The target was the YgjP-like metallopeptidase domain-containing protein of Dethiobacter alkaliphilus.

Target sequence: MSFEVIRTKRKTVALIINSEGELIVRAPLQTPNSYIEDLVIKKADWIRQTQERIRERNLLYPPLLCREGEWFPYLGQDYQLEFNDYTGQIRLNDDRLLVPHGIDDVKATMILWYKSKAKEVIVKRLDLYSKRLGLEYKAMRITNASRRWGSCSTKGTVNFSWRLVMCPLQVIDYVVIHELCHLKHHNHSQEFWQTVGEYMPDYQIHRKWLADNQRIMDILQ

Starting nanobody, numbered sequentially: EVQLVESGGGLVQPGGSLRLSCAASGFTILLYSMSWVRQAPGKGLEWVSYINYDGSRINYADSVKGRFTISRDNSKNTLYLQMNSLRAEDTASYYCARGGLFRQSLYVWGQGTLVTVSS

Structure prediction before any mutation:
Amino acid sequence: MSFEVIRTKRKTVALIINSEGELIVRAPLQTPNSYIEDLVIKKADWIRQTQERIRERNLLYPPLLCREGEWFPYLGQDYQLEFNDYTGQIRLNDDRLLVPHGIDDVKATMILWYKSKAKEVIVKRLDLYSKRLGLEYKAMRITNASRRWGSCSTKGTVNFSWRLVMCPLQVIDYVVIHELCHLKHHNHSQEFWQTVGEYMPDYQIHRKWLADNQRIMDILQ
Amino acid sequence: EVQLVESGGGLVQPGGSLRLSCAASGFTILLYSMSWVRQAPGKGLEWVSYINYDGSRINYADSVKGRFTISRDNSKNTLYLQMNSLRAEDTASYYCARGGLFRQSLYVWGQGTLVTVSS
């Protein structure tokens, strides 16, 4: 079993399996190699099972490296990355995602583009449903969350991962409605789900879609 | 269990027509892009056609443009391929597939239905 060791100022040894399935060991500066090797052997079943889960997941949604010809999701549709000299900014055209040549950090620029699109799209859907449902929110934020699609604070701030804008619009609407319903019900009680069902009777289809497609949270990090 | 079951294949003369169906079970196709892929005897897989979840984008391989029509009926949970003006080179097993990034996605495949175009 091969692995990389990164020694830093820390108190404990951590076993990390990255999105490519590579084992990385983060260890205190003076940790003996034998201790690390023994820990890896002790955790071998966990390592193998986690690597297999990641490998299976990556077959469905390979990580995006921001290379020419890769397909990027937006509103449930796939757009093929094309670098060009005739646009000054990232643009959608037909089935292409046009990106200007000469960008230093294409991934960071793509994430900023997704955040901008997320704010544009989600704010419109949020305001539509806030008015339709009579549920007033205090503030809206686009976040970098990679473990949840949205949240609602007790103070009435609704938060959405920029990654949500990759999903079909109907799925975005479900998450928007879900977070607005938290203005009435602060937990996932039967009453909460009854309220969601009143506003979106077919919500279970969208909930299942998110569960089956959770890998989207990880394809561009 | 998630399944895709193709039907409608058979023996047809050149110039003839067939309509393939793909019935999905264990999931709804409503929110998924769908594709047809074919494999001629002794050859590799060839992408044929793609339709996104709401039908707003449809693509065809150059070899079938103007002759084949992909469609979906989300209420019946079924994907279709209307094949007209069939040629001998269309002889293949045809597979329905659920995909998002369809050229790199091999999520769910059917068993295939054989189309033979022969005089």

All structures and binding effects described here were computed rather than measured.

The first variant carried S105F/Y107A in CDR3. Ser105 had grazed target Leu60, while Tyr107 had hydrogen-bonded to that leucine's backbone and rested against it and Tyr61. The pair was predicted to boost binding and became the current lead. Neither new residue kept a steady contact, but binder Tyr32 switched its hydrogen bond from target Asn213 to Asp212, so the benefit may have been indirect.

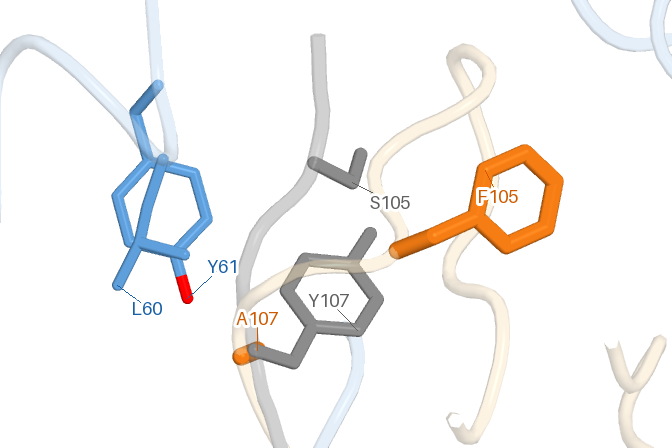
S105F/Y107A near target Leu60 and Tyr61, with old side chains gray, new ones orange and target residues blue. In every panel, a dashed line is a polar contact in that particular model; the text follows the consensus of the predictions, so the two can differ.

L31F/L106Y changed CDR1's Leu31, which had nestled among target Gln170, Val171, Ile205, His206 and Trp209, and CDR3's Leu106, which had no steady partner. The result was a large predicted loss. No reliable complex emerged, perhaps because a ring crowded the site around position 31.

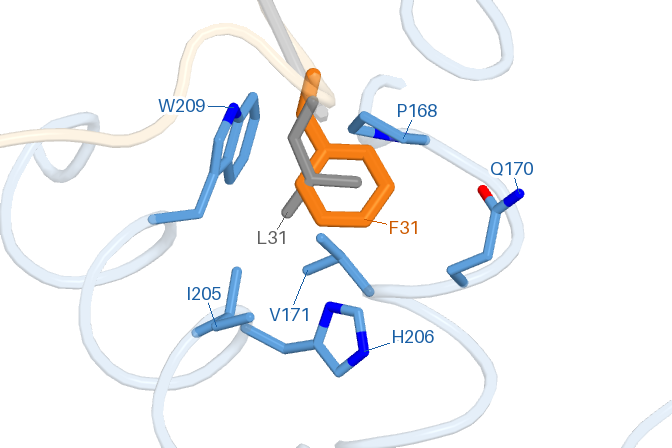
L31F beside target Val171, Ile205, His206 and Trp209.

L31R/Y32I replaced the same leucine along with Tyr32, which had leaned on target Trp209 and bonded to Asp212. This was predicted to be very damaging. The binder could not be placed with confidence; burying a charge or losing the hydrogen bond could have been responsible.

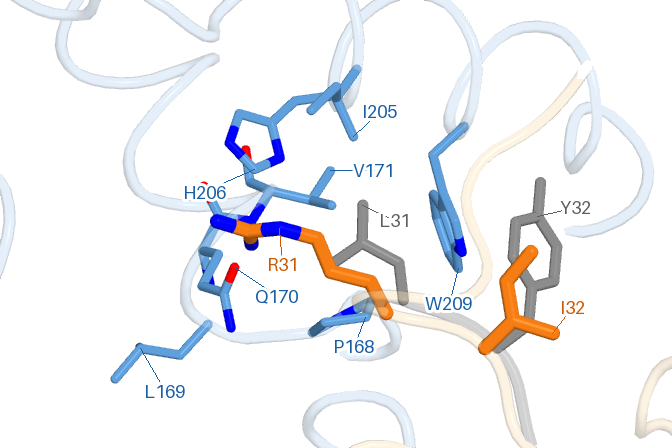
L31R/Y32I overlaid on the earlier pose, near target Ile205, His206 and Trp209.

In L31I/F102Y, Leu31 changed together with CDR3's Phe102, whose ring had lain among target Leu64, Pro73, Arg215, Ile216 and Ile219. The swaps were predicted to diminish binding sharply. Both were chemically conservative, and no dependable structure showed which was at fault.

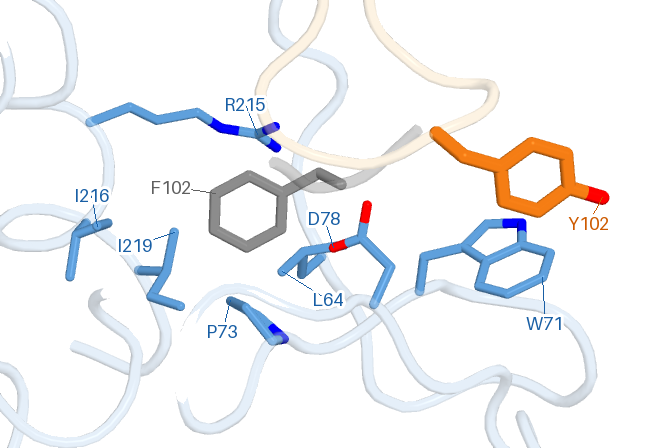
F102Y overlaid on the earlier pose, near target Leu64, Pro73 and Ile216.

L31V/R57Y/R103P altered Leu31 and two arginines. CDR2's Arg57 had hydrogen-bonded to target Gln77 and the Asp78 backbone, and CDR3's Arg103 had engaged target Trp71 and Asp78. A large predicted loss followed, with no trustworthy pose. Valine's shorter reach, lost arginine contacts and proline's rigid backbone were all plausible causes.

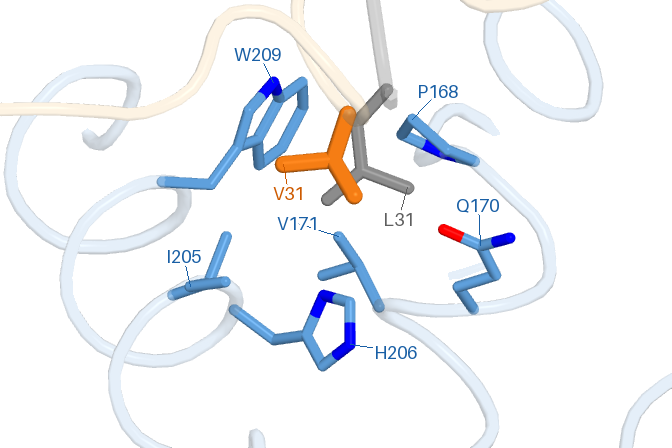
L31V beside target Val171, Ile205 and Trp209.

L30Y/L101Y/F102N replaced CDR1's Leu30, which had brushed target Gln170, and two hydrophobic CDR3 residues: Phe102 and Leu101, the latter seated against target Pro73, Gly76, Trp209 and Ile216. The variant was predicted to be harmful. The binder shifted, with Tyr30 meeting target His206, Tyr101 only skimming Asp78 and Asn102 touching Trp71. Lost hydrophobic packing probably contributed.

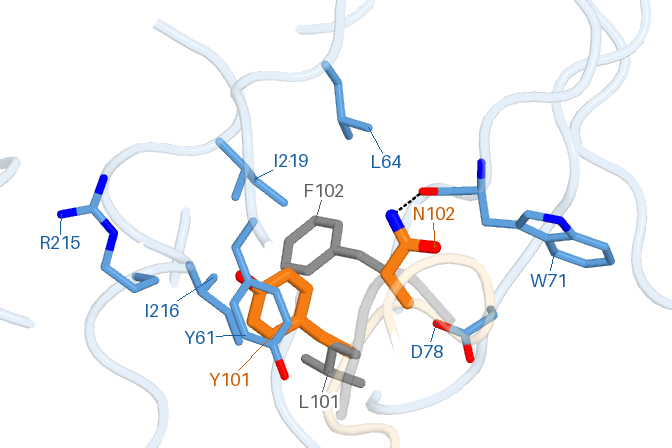
L101Y/F102N near target Trp71, Asp78 and Ile216.

Y32W/R57I/Q104Y changed the hydrogen-bonding Tyr32 and Arg57, plus CDR3's Gln104, which had touched target Tyr61. It was predicted to diminish binding. Trp32 lay against target Trp209, Asp212 and Asn213, Ile57 against Gln77, and Tyr104 against Trp71. This packing apparently did not repay the lost hydrogen bonds.

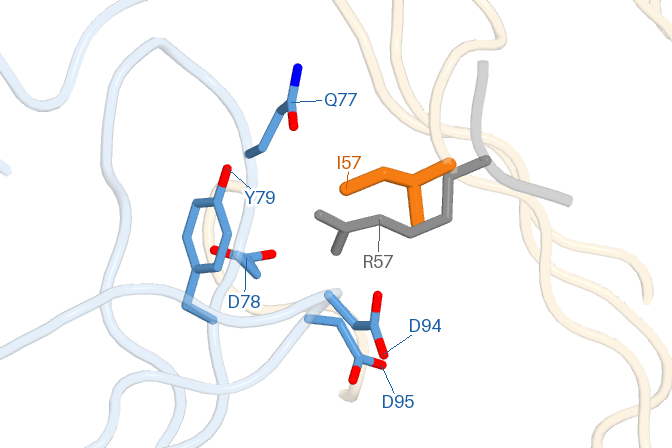
R57I beside target Gln77, Asp78 and Asp95.

R103W/L106N replaced Arg103, the partner of target Trp71 and Asp78, and the unengaged Leu106. The outcome was a predicted loss. Both new residues made only glancing contacts, and binder Leu101 and Phe102 gave up some packing, suggesting that CDR3 had loosened.

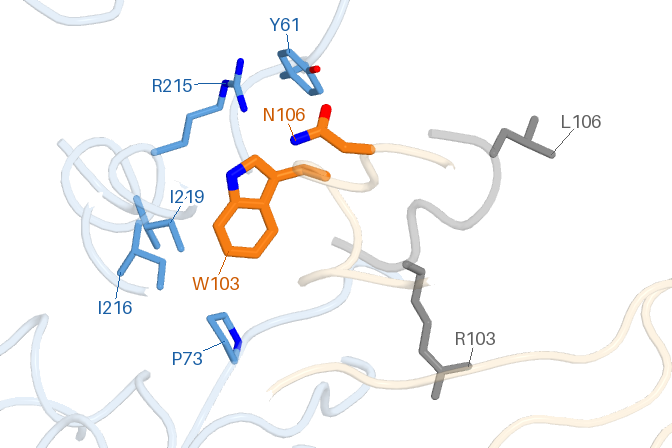
R103W/L106N near target Tyr61 and Arg215, with the old binder overlaid on the new pose.

F102N/Q104R exchanged Phe102, in its largely hydrophobic patch, and Gln104, beside target Tyr61. This was predicted to be damaging. Asn102 merely brushed target Leu64, Trp71 and Asp78, and Arg104 grazed Glu70. Probably nothing made up for the missing ring.

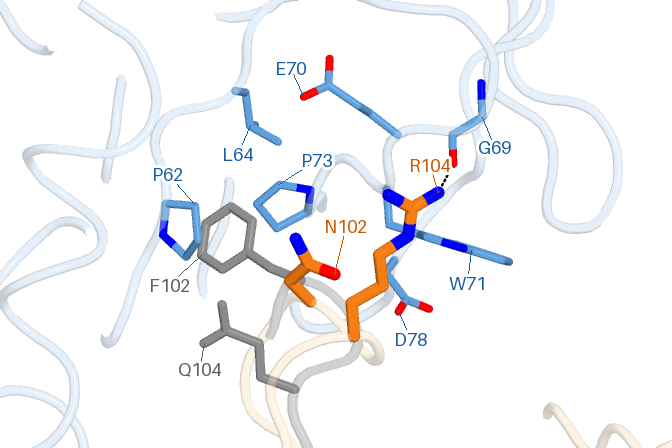
F102N/Q104R near target Leu64, Glu70, Trp71 and Asp78.

L31M/D54E changed Leu31, beside the target helix bearing Trp209, and CDR2's Asp54, which had scarcely reached target Gln77. A predicted gain made this variant the current lead. Met31 kept the backbone hydrogen bond to target Trp209 and contacted Pro168, Gln170 and His206, while Glu54 hydrogen-bonded to Gln77. Methionine's flexibility, glutamate's extra length or both may have helped.

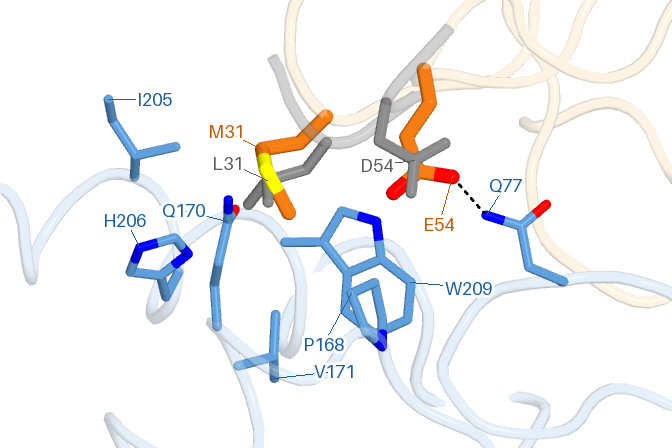
L31M/D54E near target Gln77, Pro168, His206 and Trp209.

L101I/F105M replaced Leu101, still against target Pro73, Gly76, Trp209 and Ile216, and Phe105, which lacked a steady partner. It was predicted to be very harmful. Ile101 traded target Gly76 for Met166, Met105 made only faint contacts, and binder Phe102 left target Ile216. These modest changes did not explain so large an effect.

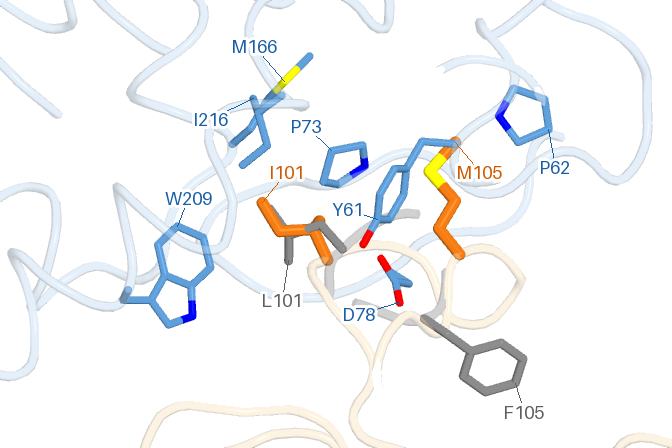
L101I/F105M near target Tyr61, Pro73, Met166 and Ile216.

Y53M/L101M altered Leu101 and CDR2's Tyr53, which had rested on target Gly76 and Pro168. The predicted loss was large. Neither methionine held target Gly76, although Met101 reached Met166. Binder Tyr32 lost its hydrogen bond and Arg98 its salt bridge to target Asp212, which may have been the greater cost.

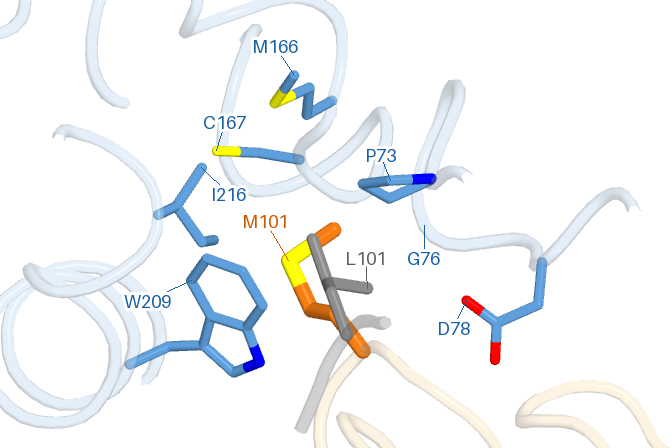
L101M beside target Pro73, Gly76, Met166 and Trp209.

Y53N/L101F/F102N changed Tyr53 and Leu101, both against target Gly76, and Phe102, against target Leu64, Pro73, Ile216 and Ile219. The combination was predicted to be advantageous and became the current lead. Phe101 settled on target Arg215, Ile216 and Ile219, its backbone bonding to Asn213. Asn102 hydrogen-bonded to the target's Trp71 backbone, and Asn53 took over the bond to target Gln77 from binder Glu54. F102N had accompanied predicted losses before; here the ring at 101 plausibly covered the surface that Phe102 vacated.

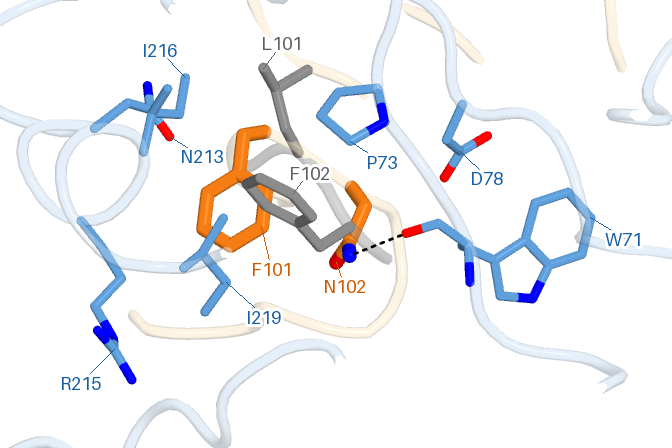
L101F/F102N near target Trp71, Asn213, Ile216 and Ile219.

F101Y/Q104N added a hydroxyl to that ring and shortened Gln104, which now lay against target Trp71. Predicted to be helpful, it became the current lead. Tyr101 kept the ring's contacts and added packing with target Pro73 and Asn213, while Asn104 only skimmed Trp71. The fuller fit at 101 was a likely reason, though neither swap was tested alone.

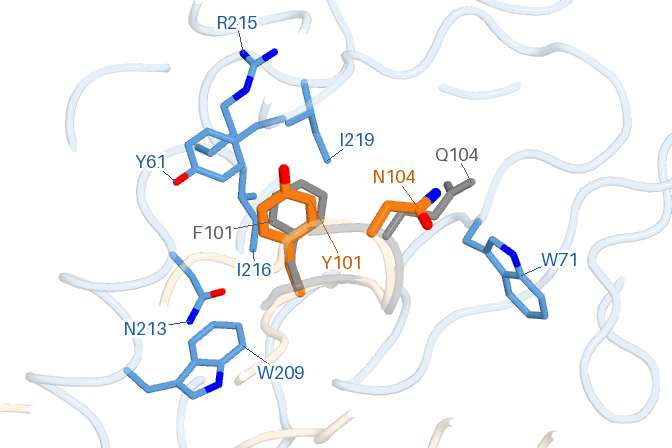
F101Y/Q104N near target Trp71, Asn213, Arg215 and Ile216.

Y101K/F105P replaced that tyrosine and Phe105, by now against target Tyr61, Asn213 and Arg215. The pair was predicted to diminish binding greatly. No reliable placement was found, possibly because neither lysine nor proline could supply a broad aromatic face.

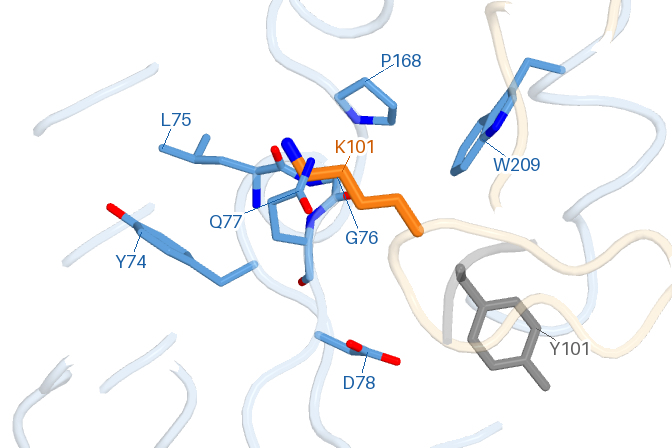
Y101K overlaid on the earlier pose, near target Gly76, Asp78 and Trp209.

G26I/G100S gave side chains to CDR1's Gly26, lightly touching target Lys208, and CDR3's Gly100, grazing target Trp209 and Asn213. This brought a predicted loss. Ile26 found no steady partner, Ser100 brushed target Asn213, and binder Asn102 lost its hold on target Trp71 and Asp78. The loop may have needed glycine's backbone freedom.

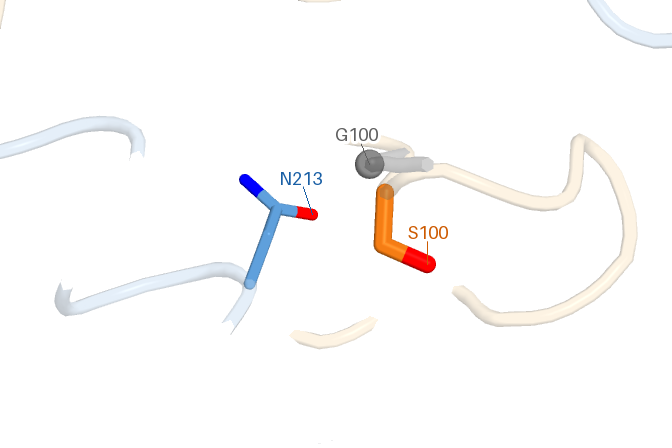
G100S beside target Asn213.

R98Q/Y101I changed CDR3's Arg98, salt-bridged to target Asp212 but near the like-charged Lys208, and Tyr101, on the patch around target Ile216. It was predicted to be severely damaging, and the pose was uncertain. Losing the salt bridge and the ring presumably outweighed any relief from repulsion.

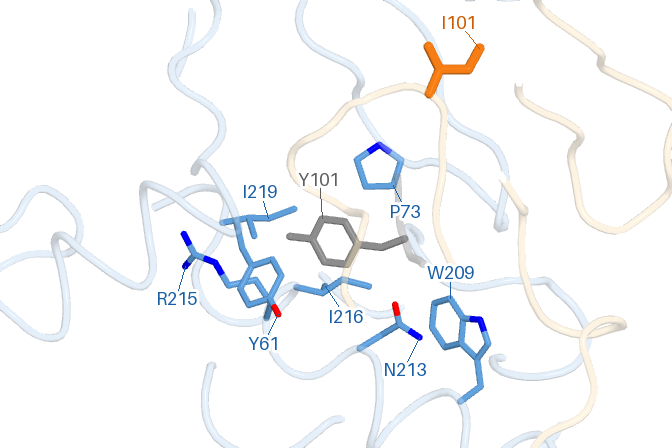
Y101I overlaid on the earlier pose, near target Pro73, Asn213 and Ile216.

Y50F/G100P/N104T altered residues with only light contacts: CDR2's Tyr50 with target Asp78, Gly100 with Trp209 and Asn213, and Asn104 with Trp71. A large predicted loss resulted, without a credible complex. Proline may have distorted CDR3, consistent with the earlier variant lacking Gly100.

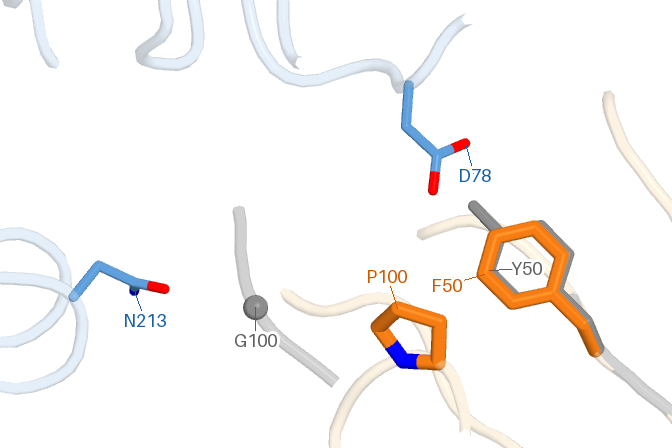
Y50F/G100P overlaid on the earlier pose, near target Asp78 and Asn213.

The best design overall carried L31M/Y53N/D54E/L101Y/F102N/Q104N/S105F/Y107A, with a confidently modelled interface and a large predicted gain over the start.

Final sequence: EVQLVESGGGLVQPGGSLRLSCAASGFTILMYSMSWVRQAPGKGLEWVSYINNEGSRINYADSVKGRFTISRDNSKNTLYLQMNSLRAEDTASYYCARGGYNRNFLAVWGQGTLVTVSS

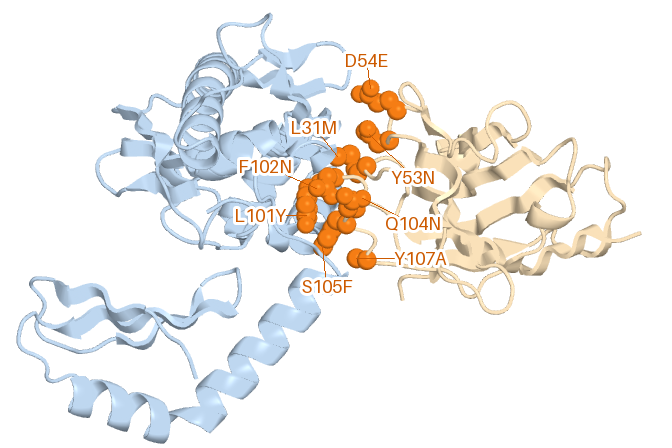
The final complex, with the target pale blue, the binder pale orange and side chains that differ from the start as orange spheres.

Because swaps always came in groups, preferences at single positions remained inferences. Along the target helix bearing Trp209, the predictions favored methionine or leucine at binder position 31, with binder Tyr32 and Arg98 bonding to target Asp212. At target Trp71, Gln77 and Asp78, they favored polar partners: binder Asn52, Asn53, Arg57, Asn102 and Arg103. Over target Ile216 and Ile219 they favored an aromatic ring, best supplied by binder Tyr101, with binder Phe105 nearby on target Tyr61. Context mattered, since Tyr101 with Asn102 also appeared in a predicted loss, on an earlier lead and alongside L30Y.

The predictions disfavored variants with aromatic, charged or beta-branched residues at 31, isoleucine, methionine or lysine at 101, new prolines in CDR3, or a replacement for Gly100. They also argued against giving up the bonds to target Asp78 and Asp212, or removing Phe102 without another ring to take its place.